Designing a nanobody against a DUF1499 domain-containing protein

The target is a DUF1499 domain-containing protein from Gemmatimonadota: MVARGFWEALTQNSAQTQENAEDPRLRGRTYVVPFARVWDEIVSMIESHQRWRLIRADEATGLIHAEATARVFRFVDDLRVKVKLDSNALTRVDMWSASRARRGDLGSNARRIARFCRELDRRLGIQS

The starting nanobody, numbered sequentially like the target: QVQLQESGGGLVQAGGSLRLSCAASGNIFSIYLTGWYRQAPGKEREFVAGIYRDGSTYYADSVKGRFTISRDNAKNTVYLQMNSLKPEDTAVYYCAVVQRVRATNTPEYDYWGQGTQVTVSS

Modelled complex:
């Protein structure tokens, strides 16, 4: 694997998805599922999470912002999700996750994205 | 394998109507999304309308209010009712399907029909 990617995970405090990401966990999701169903499921996932708080969900723009907090106040992280229809009328989901602390996240933001995407797949009835 | 056959194309004057049909055969029980696309000469293929298994429908902005997608499950056929046709609607119309709910990093339809020509004269 590219050494820069490994080094960045040790020193970065954020992760984001992109379609061509080297890390398959960070390629985001494109679903053969109606936008409204994907949107509602994402909002439900965030609202049901004990340590997450929904800050804003704007369906017209497809943007969602949530905070993830640990029991220790030092761990406040941001999660941003974008849901949109692509040019094939499939539902694209992209995510960005960042720690507010200004030190490396030890890959925790990438792992949060991966777990979120797996849970979303499960709720939508998708087999891996 | 799913085979798709479009029909219902033809020549029509502006303001007229046509109904396109997309008949599906083969392993049809797994079809989750059916879409209509069109391609005019010299242009890229563009989305027109789509219908999911649950009945949800989506339309390109250029056709909203004029085109209606629908499905007849008994005939395994999806229709595109095209009203108030304009010369700009002239294209080859293709139907396409996705067979199952999945997460994909390369969003594309699994099977495509051969296309049916629609020509709208002014």
């Amino acid at each position: 694997m590219v050494a820069r990617g490994f080094w960045e995970a040790l020193t970065q405090n954020s992760a984001q998805t992109q379609e061509n990401a080297e890390d398959p966990r960070l390629r985001g999701r494109t679903y053969v599922v109606p936008f409204a169903r994907v949107w509602d499921e994402i909002v439900s996932m965030i609202e049901s999470h004990q340590r997450w708080r929904l800050i804003r969900a704007d369906e017209a723009t497809g943007l969602i912002h949530a905070e993830a907090t640990a029991r220790v106040f030092r761990f406040v992280d941001d999660l941003r999700v974008k849901v949109k229809l692509d040019s094939n009328a499939l539902t694209r989901v992209d995510m960005w996750s960042a720690s507010r602390a200004r030190r490396g996240d030890l890959g925790s933001n990438a792992r949060r994205i991966a777990r979120f995407c797996r849970e979303l797949d499960r709720r939508l009835g998708i087999q891996s | 394998q799913v085979q798709l056959q479009e029909s219902g194309g033809g020549l029509v004057q502006a303001g007229g109507s046509l109904r396109l049909s997309c008949a599906a055969s083969g392993n049809i029980f797994s079809i989750y999304l059916t879409g209509w696309y069109r391609q005019a000469p010299g242009k890229e293929r563009e989305f027109v309308a789509g219908i999911y298994r649950d009945g949800s429908t989506y339309y390109a902005d250029s056709v909203k209010g004029r085109f209606t997608i629908s499905r007849d499950n008994a005939k395994n056929t999806v229709y595109l009712q095209m009203n108030s046709l304009k010369p700009e609607d002239t294209a080859v119309y293709y139907c396409a399907v996705v067979q199952r709910v999945r997460a994909t990093n390369t969003p594309e339809y699994d099977y495509w029909g051969q296309g049916t020509q629609v020509t709208v004269s002014s």

All structures and binding effects described here are computed predictions, not measurements.

Trial 1. What does P107D do to the starting design? The binder's Pro107, in CDR3, rests against the target's Leu90.

Result: The variant is inferior by the score to the parent, meaning the best design so far. It has no reliable modelled pose, but a charged aspartate is plausibly a poor substitute for a nonpolar ring that leans on leucine.

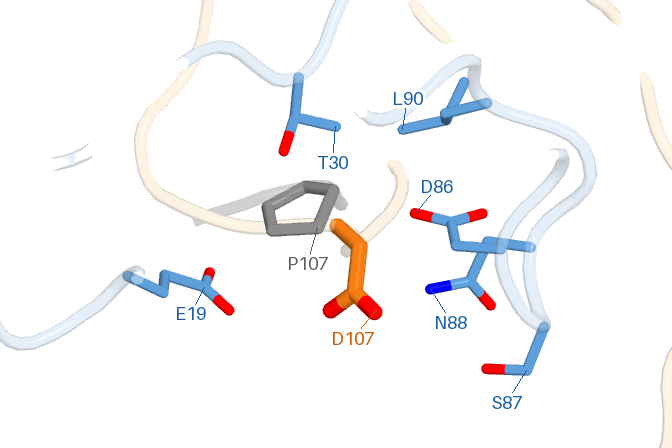
P107D with target Glu19, Asp86, Asn88 and Leu90; close-ups show the old side chain gray, the new one orange and target residues blue. Only one of the repeated predictions is pictured each time, with dashes for its possible hydrogen bonds; the description keeps to bonds found in a majority of the models.

Trial 2. How does Y52W fare? The binder's Tyr52, in CDR2, lies against the target's loop residues Val33 and Pro34.

Result: The replacement is predicted to be harmful, and the binder's placement becomes uncertain. Tryptophan is also aromatic, but its larger ring may not fit this space.

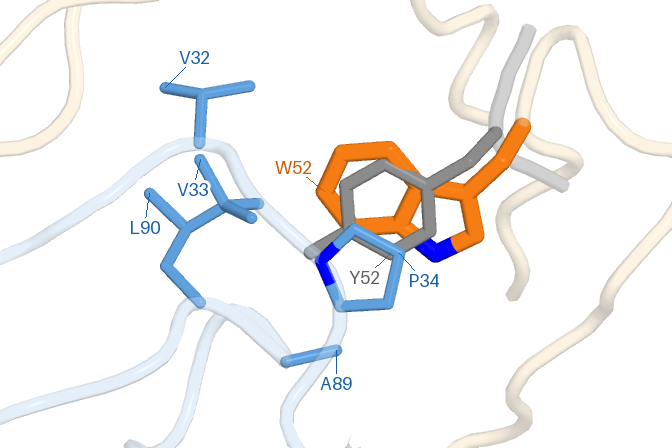
Y52W with target Val32, Val33, Pro34 and Ala89.

Trial 3. What follows from D54S? The binder's Asp54, in CDR2, only grazes the target's Pro34.

Result: The variant comes out behind in the prediction, without a dependable pose. So light a contact does not explain the loss; aspartate may instead help shape the CDR2 turn.

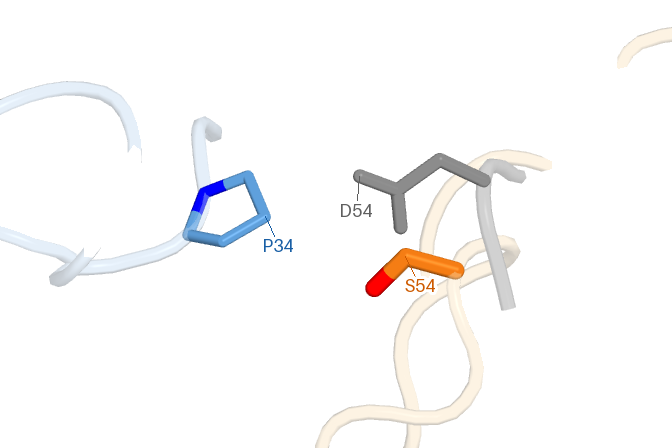
D54S with target Pro34.

Trial 4. What happens with P107E, which puts glutamate where the binder's proline meets the target's Leu90?

Result: It is inferior by the score, and its pose is unresolved. As with aspartate, trading a rigid, nonpolar ring for a negative charge seems to suit this parent poorly.

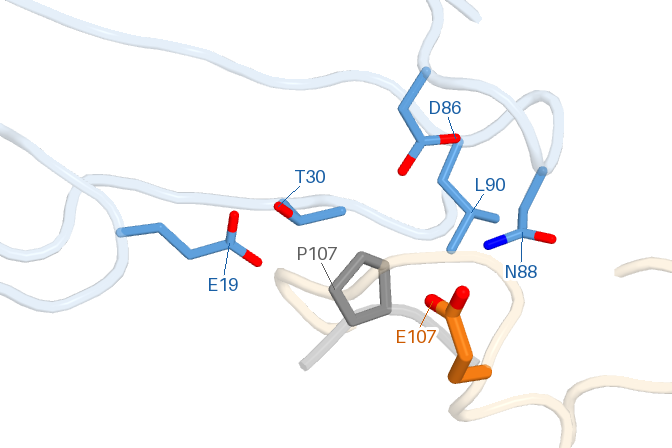
P107E laid onto the parent's pose, with target Glu19, Asp86, Asn88 and Leu90.

Trial 5. What is the effect of Y58K? The binder's Tyr58, in CDR2, hydrogen-bonds to the backbone of the target's Phe35 and contacts its Leu85.

Result: The prediction puts the variant behind and offers no trustworthy pose. A flexible lysine probably cannot both cover a nonpolar surface and hold a hydrogen-bonding group in place, as tyrosine does.

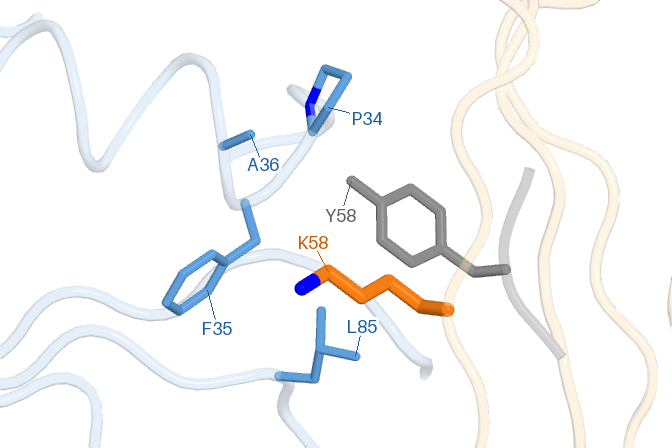
Y58K with target Pro34, Phe35, Ala36 and Leu85.

Trial 6. What does A103Y change? The binder's Ala103, in CDR3, touches the target's Tyr31.

Result: This replacement is predicted to be helpful and enters the parent. Tyr103 keeps the Tyr31 contact and also reaches the target's Arg29, Asp121 and Ile126. The ring likely fills a space between strand and helix that alanine leaves open.

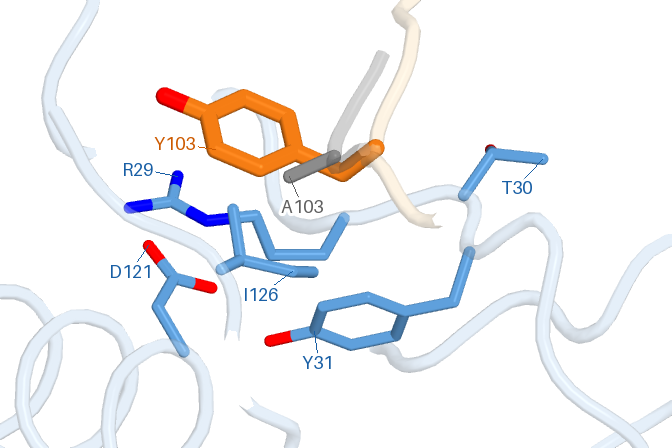
A103Y with target Arg29, Tyr31, Asp121 and Ile126.

Trial 7. With Tyr103 in place, how does Y109Q compare? The binder's Tyr109, in CDR3, just brushes the target's Asn88.

Result: The variant falls far behind in the prediction and cannot be placed with confidence. The small contact hardly accounts for this, so the ring may be supporting CDR3 itself.

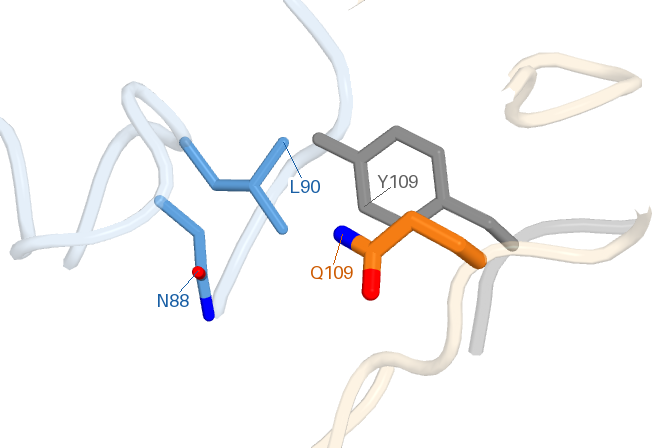
Y109Q with target Asn88 and Leu90.

Trial 8. What comes of N105W? The binder's Asn105, in CDR3, has faint contacts with the target's Glu19, Arg27 and Gly28.

Result: By the score, the variant is inferior. Trp105 settles against the target's Arg27, and the binder's framework Phe47 gains contact with target Ser87. These gains leave the loss unexplained, though a bulky hydrophobic ring may be ill suited to such polar surroundings.

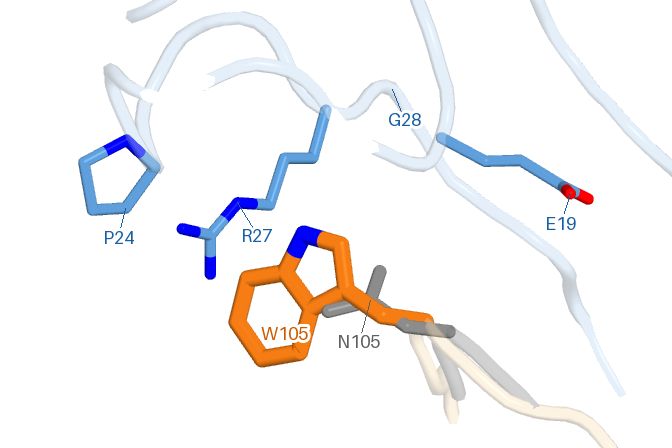
N105W with target Glu19, Pro24, Arg27 and Gly28.

Trial 9. What does Y32Q do? The binder's Tyr32, in CDR1, sits against the target's Val32.

Result: The variant comes out far ahead in the prediction and becomes the parent. Gln32 makes only slight contact with Val32, and the binder's Leu33 loses its hold on that residue. Elsewhere, binder Phe47 meets target Ser87, binder Ser56 meets target Pro34, and binder Tyr109 hydrogen-bonds to the backbone of target Asn88. Removing the ring may let the whole binder seat better.

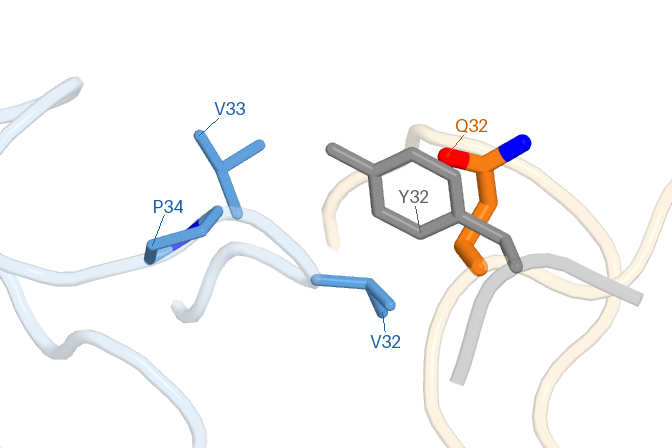
Y32Q with target Val32, Val33 and Pro34.

Trial 10. On the parent carrying Y32Q/A103Y, what is the effect of D54L? The binder's Asp54 still skims the target's Pro34.

Result: The replacement is predicted to be harmful. Leu54 finds no lasting contact with the target. Since both a small polar residue and a hydrophobic one do worse, aspartate probably matters to the binder's own loop.

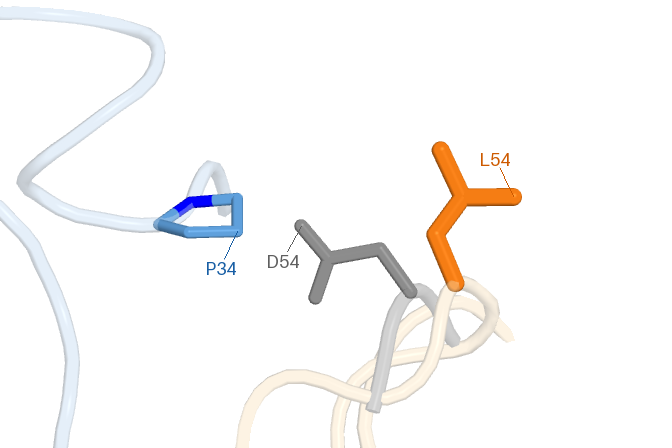
D54L with target Pro34.

Trial 11. How does Y103S fare? The binder's Tyr103 spans the target's Arg29, Tyr31, Asp121 and Ile126.

Result: The variant is markedly inferior by the score. Ser103 retains only Tyr31, and regained contacts of binder Leu33 with target Val32 and binder Pro107 with target Leu90 do not compensate. Like alanine, serine appears too small to fill the site.

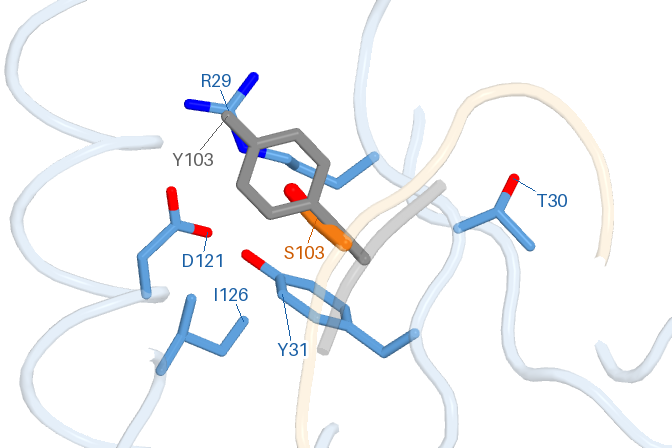
Y103S with target Arg29, Tyr31, Asp121 and Ile126.

Trial 12. What about Y103I, which sets a branched aliphatic side chain among those same target residues?

Result: The prediction places it far behind. Ile103 contacts the target's Arg29, Asp121, Ile126 and Ser128, and makes a backbone hydrogen bond with Arg29. However, it gives up target Tyr31, and the backbone hydrogen bond between binder Arg102 and target Val32 disappears. Despite some gains elsewhere, isoleucine seems to disturb the pairing of CDR3 with the target strand.

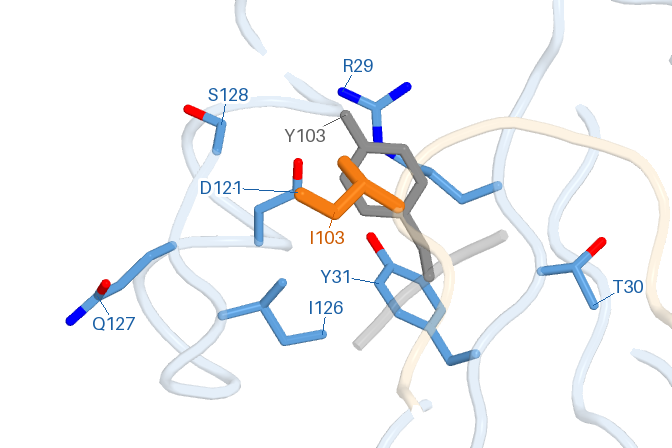
Y103I with target Arg29, Tyr31, Asp121, Ile126 and Ser128.

Trial 13. What happens with R102M? The binder's Arg102, in CDR3, forms a backbone-to-backbone hydrogen bond with the target's Val32.

Result: The replacement is predicted to be harmless, with no clear benefit, so the parent stays. Met102 lies against the target's Arg29, Tyr31 and Ile126, while binder Val101 takes over the bond to Val32. The binder's Tyr103 loses target Arg29, and its Tyr58 loses the bond to target Phe35. Gains and losses apparently cancel.

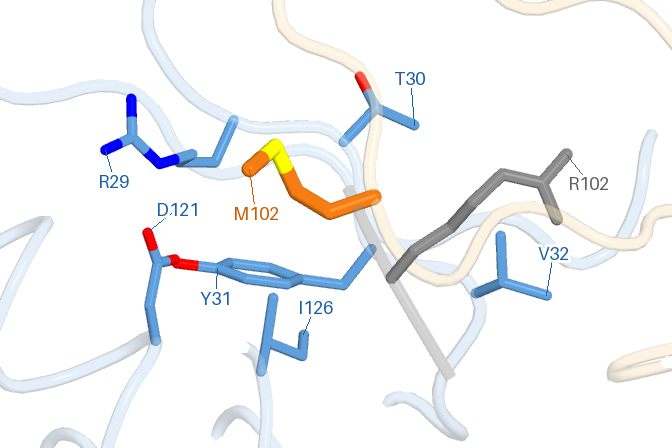
R102M with target Arg29, Tyr31, Val32 and Ile126.

Trial 14. What does R100G do? The binder's Arg100, in CDR3, makes only glancing contact with the target's Val32.

Result: The variant is superior by the score and is carried forward. Gly100 itself stays marginal, but binder Gln32 now presses against target Val32 and hydrogen-bonds to its backbone, and binder Tyr58 reaches target Pro34. Glycine may provide the room or backbone freedom these contacts need.

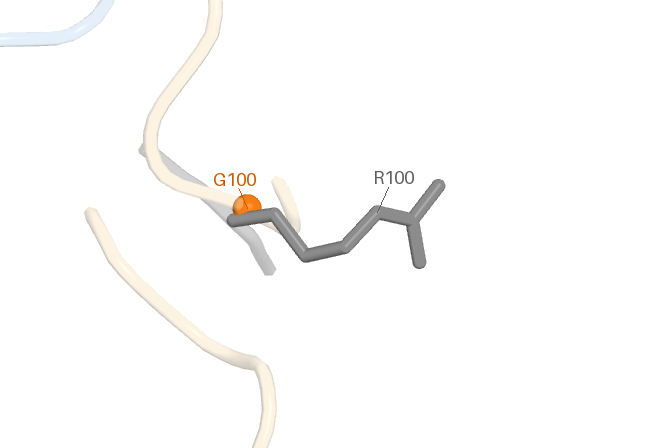
R100G, with no target residue near enough to be drawn.

Trial 15. How does P107D fare on the parent carrying Y32Q/R100G/A103Y? Here the binder's Pro107 only lightly touches the target's Asp86, Asn88 and Leu90.

Result: The two come out about level in the prediction, and proline is kept. Asp107 sits near the like charges of target Glu19 and Asp86, while binder Thr104 gains contact with target Thr30. The replacement that is harmful in the starting design may be tolerated here because this parent relies less on proline meeting Leu90.

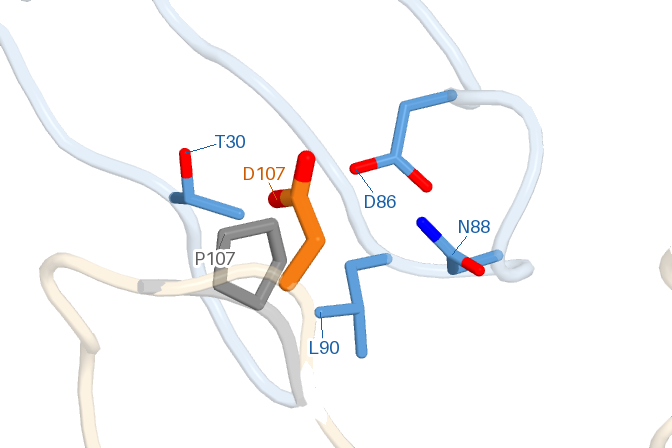
P107D with target Thr30, Asp86, Asn88 and Leu90.

Trial 16. What is the effect of G100V? The binder's Gly100 scarcely meets the target's Val32.

Result: It is predicted to be very harmful. Val100 is just as peripheral, and binder Gln32 loses its hydrogen bond to target Val32, although the binder's Leu33 and Pro107 recover their earlier contacts. That bond is absent with both arginine and valine, suggesting that a side chain here interferes with the arrangement glycine allows.

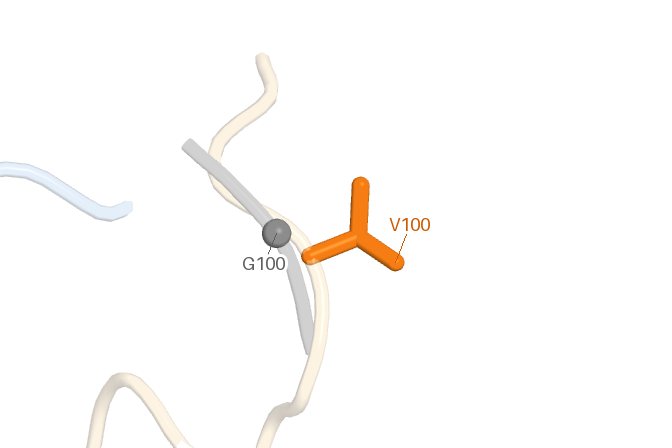
G100V, with no target residue near enough to be drawn.

Trial 17. What follows from R102I? The binder's Arg102 is still paired with the target's Val32 through the backbone.

Result: The variant is roughly equal by the score and is not adopted. The pose shifts, Ile102 contacts the target's Tyr31 and Asp121, and binder Val101 again inherits the bond to Val32. The binder's Gln32 and Tyr58 lose their hydrogen bonds to the target backbone. As with methionine, new packing seems to be paid for elsewhere.

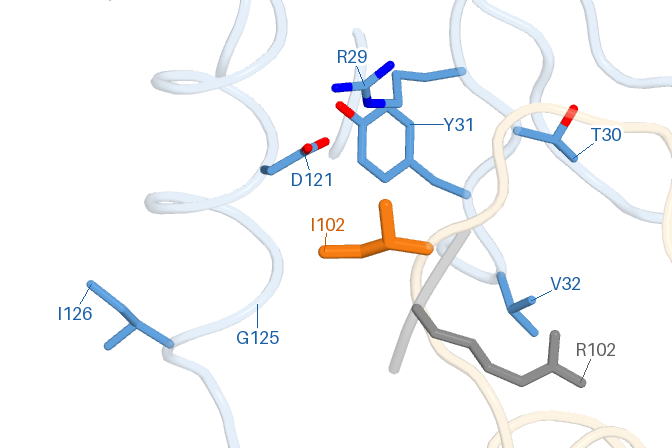
R102I with target Tyr31, Val32, Asp121 and Ile126.

The best design overall carries Y32Q/R100G/A103Y, comes out far ahead of the start in the prediction, and has a confidently modelled interface: QVQLQESGGGLVQAGGSLRLSCAASGNIFSIQLTGWYRQAPGKEREFVAGIYRDGSTYYADSVKGRFTISRDNAKNTVYLQMNSLKPEDTAVYYCAVVQGVRYTNTPEYDYWGQGTQVTVSS

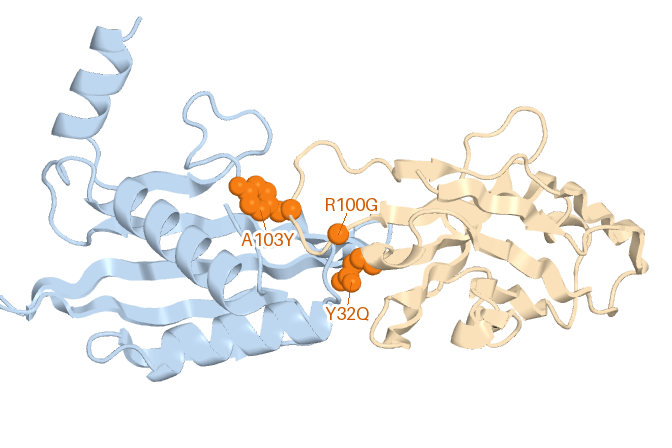
The whole final complex, with the target pale blue, the binder pale orange and the side chains that differ from the start as orange spheres.

The predictions favor a binder whose CDR3 pairs with the target strand, through backbone hydrogen bonds from binder positions 102 and 104 to target Val32 and Thr30. Binder position 103 does best with tyrosine, which covers target Arg29, Tyr31, Asp121 and Ile126; alanine, serine and isoleucine all fall short. Less bulk is favored beside target Val32, with glutamine at binder position 32 and glycine at 100.

In CDR2, the predictions favor keeping Tyr52 and Tyr58 along the target's Val33 to Phe35 stretch. The binder's Tyr37, Phe47 and Tyr109 hold the target loop around Asn88, and its Asn105 hydrogen-bonds to target Arg92; Tyr37 and Phe47 are untested. Binder position 102 tolerates methionine or isoleucine without gain, while an acidic residue at 107 is at best neutral.

The replacements to avoid in the binder, by these predictions, are tryptophan at 52 or 105, lysine at 58, valine at 100, and the loss of Asp54 or Tyr109, both of which seem to matter more than their light initial contacts suggest.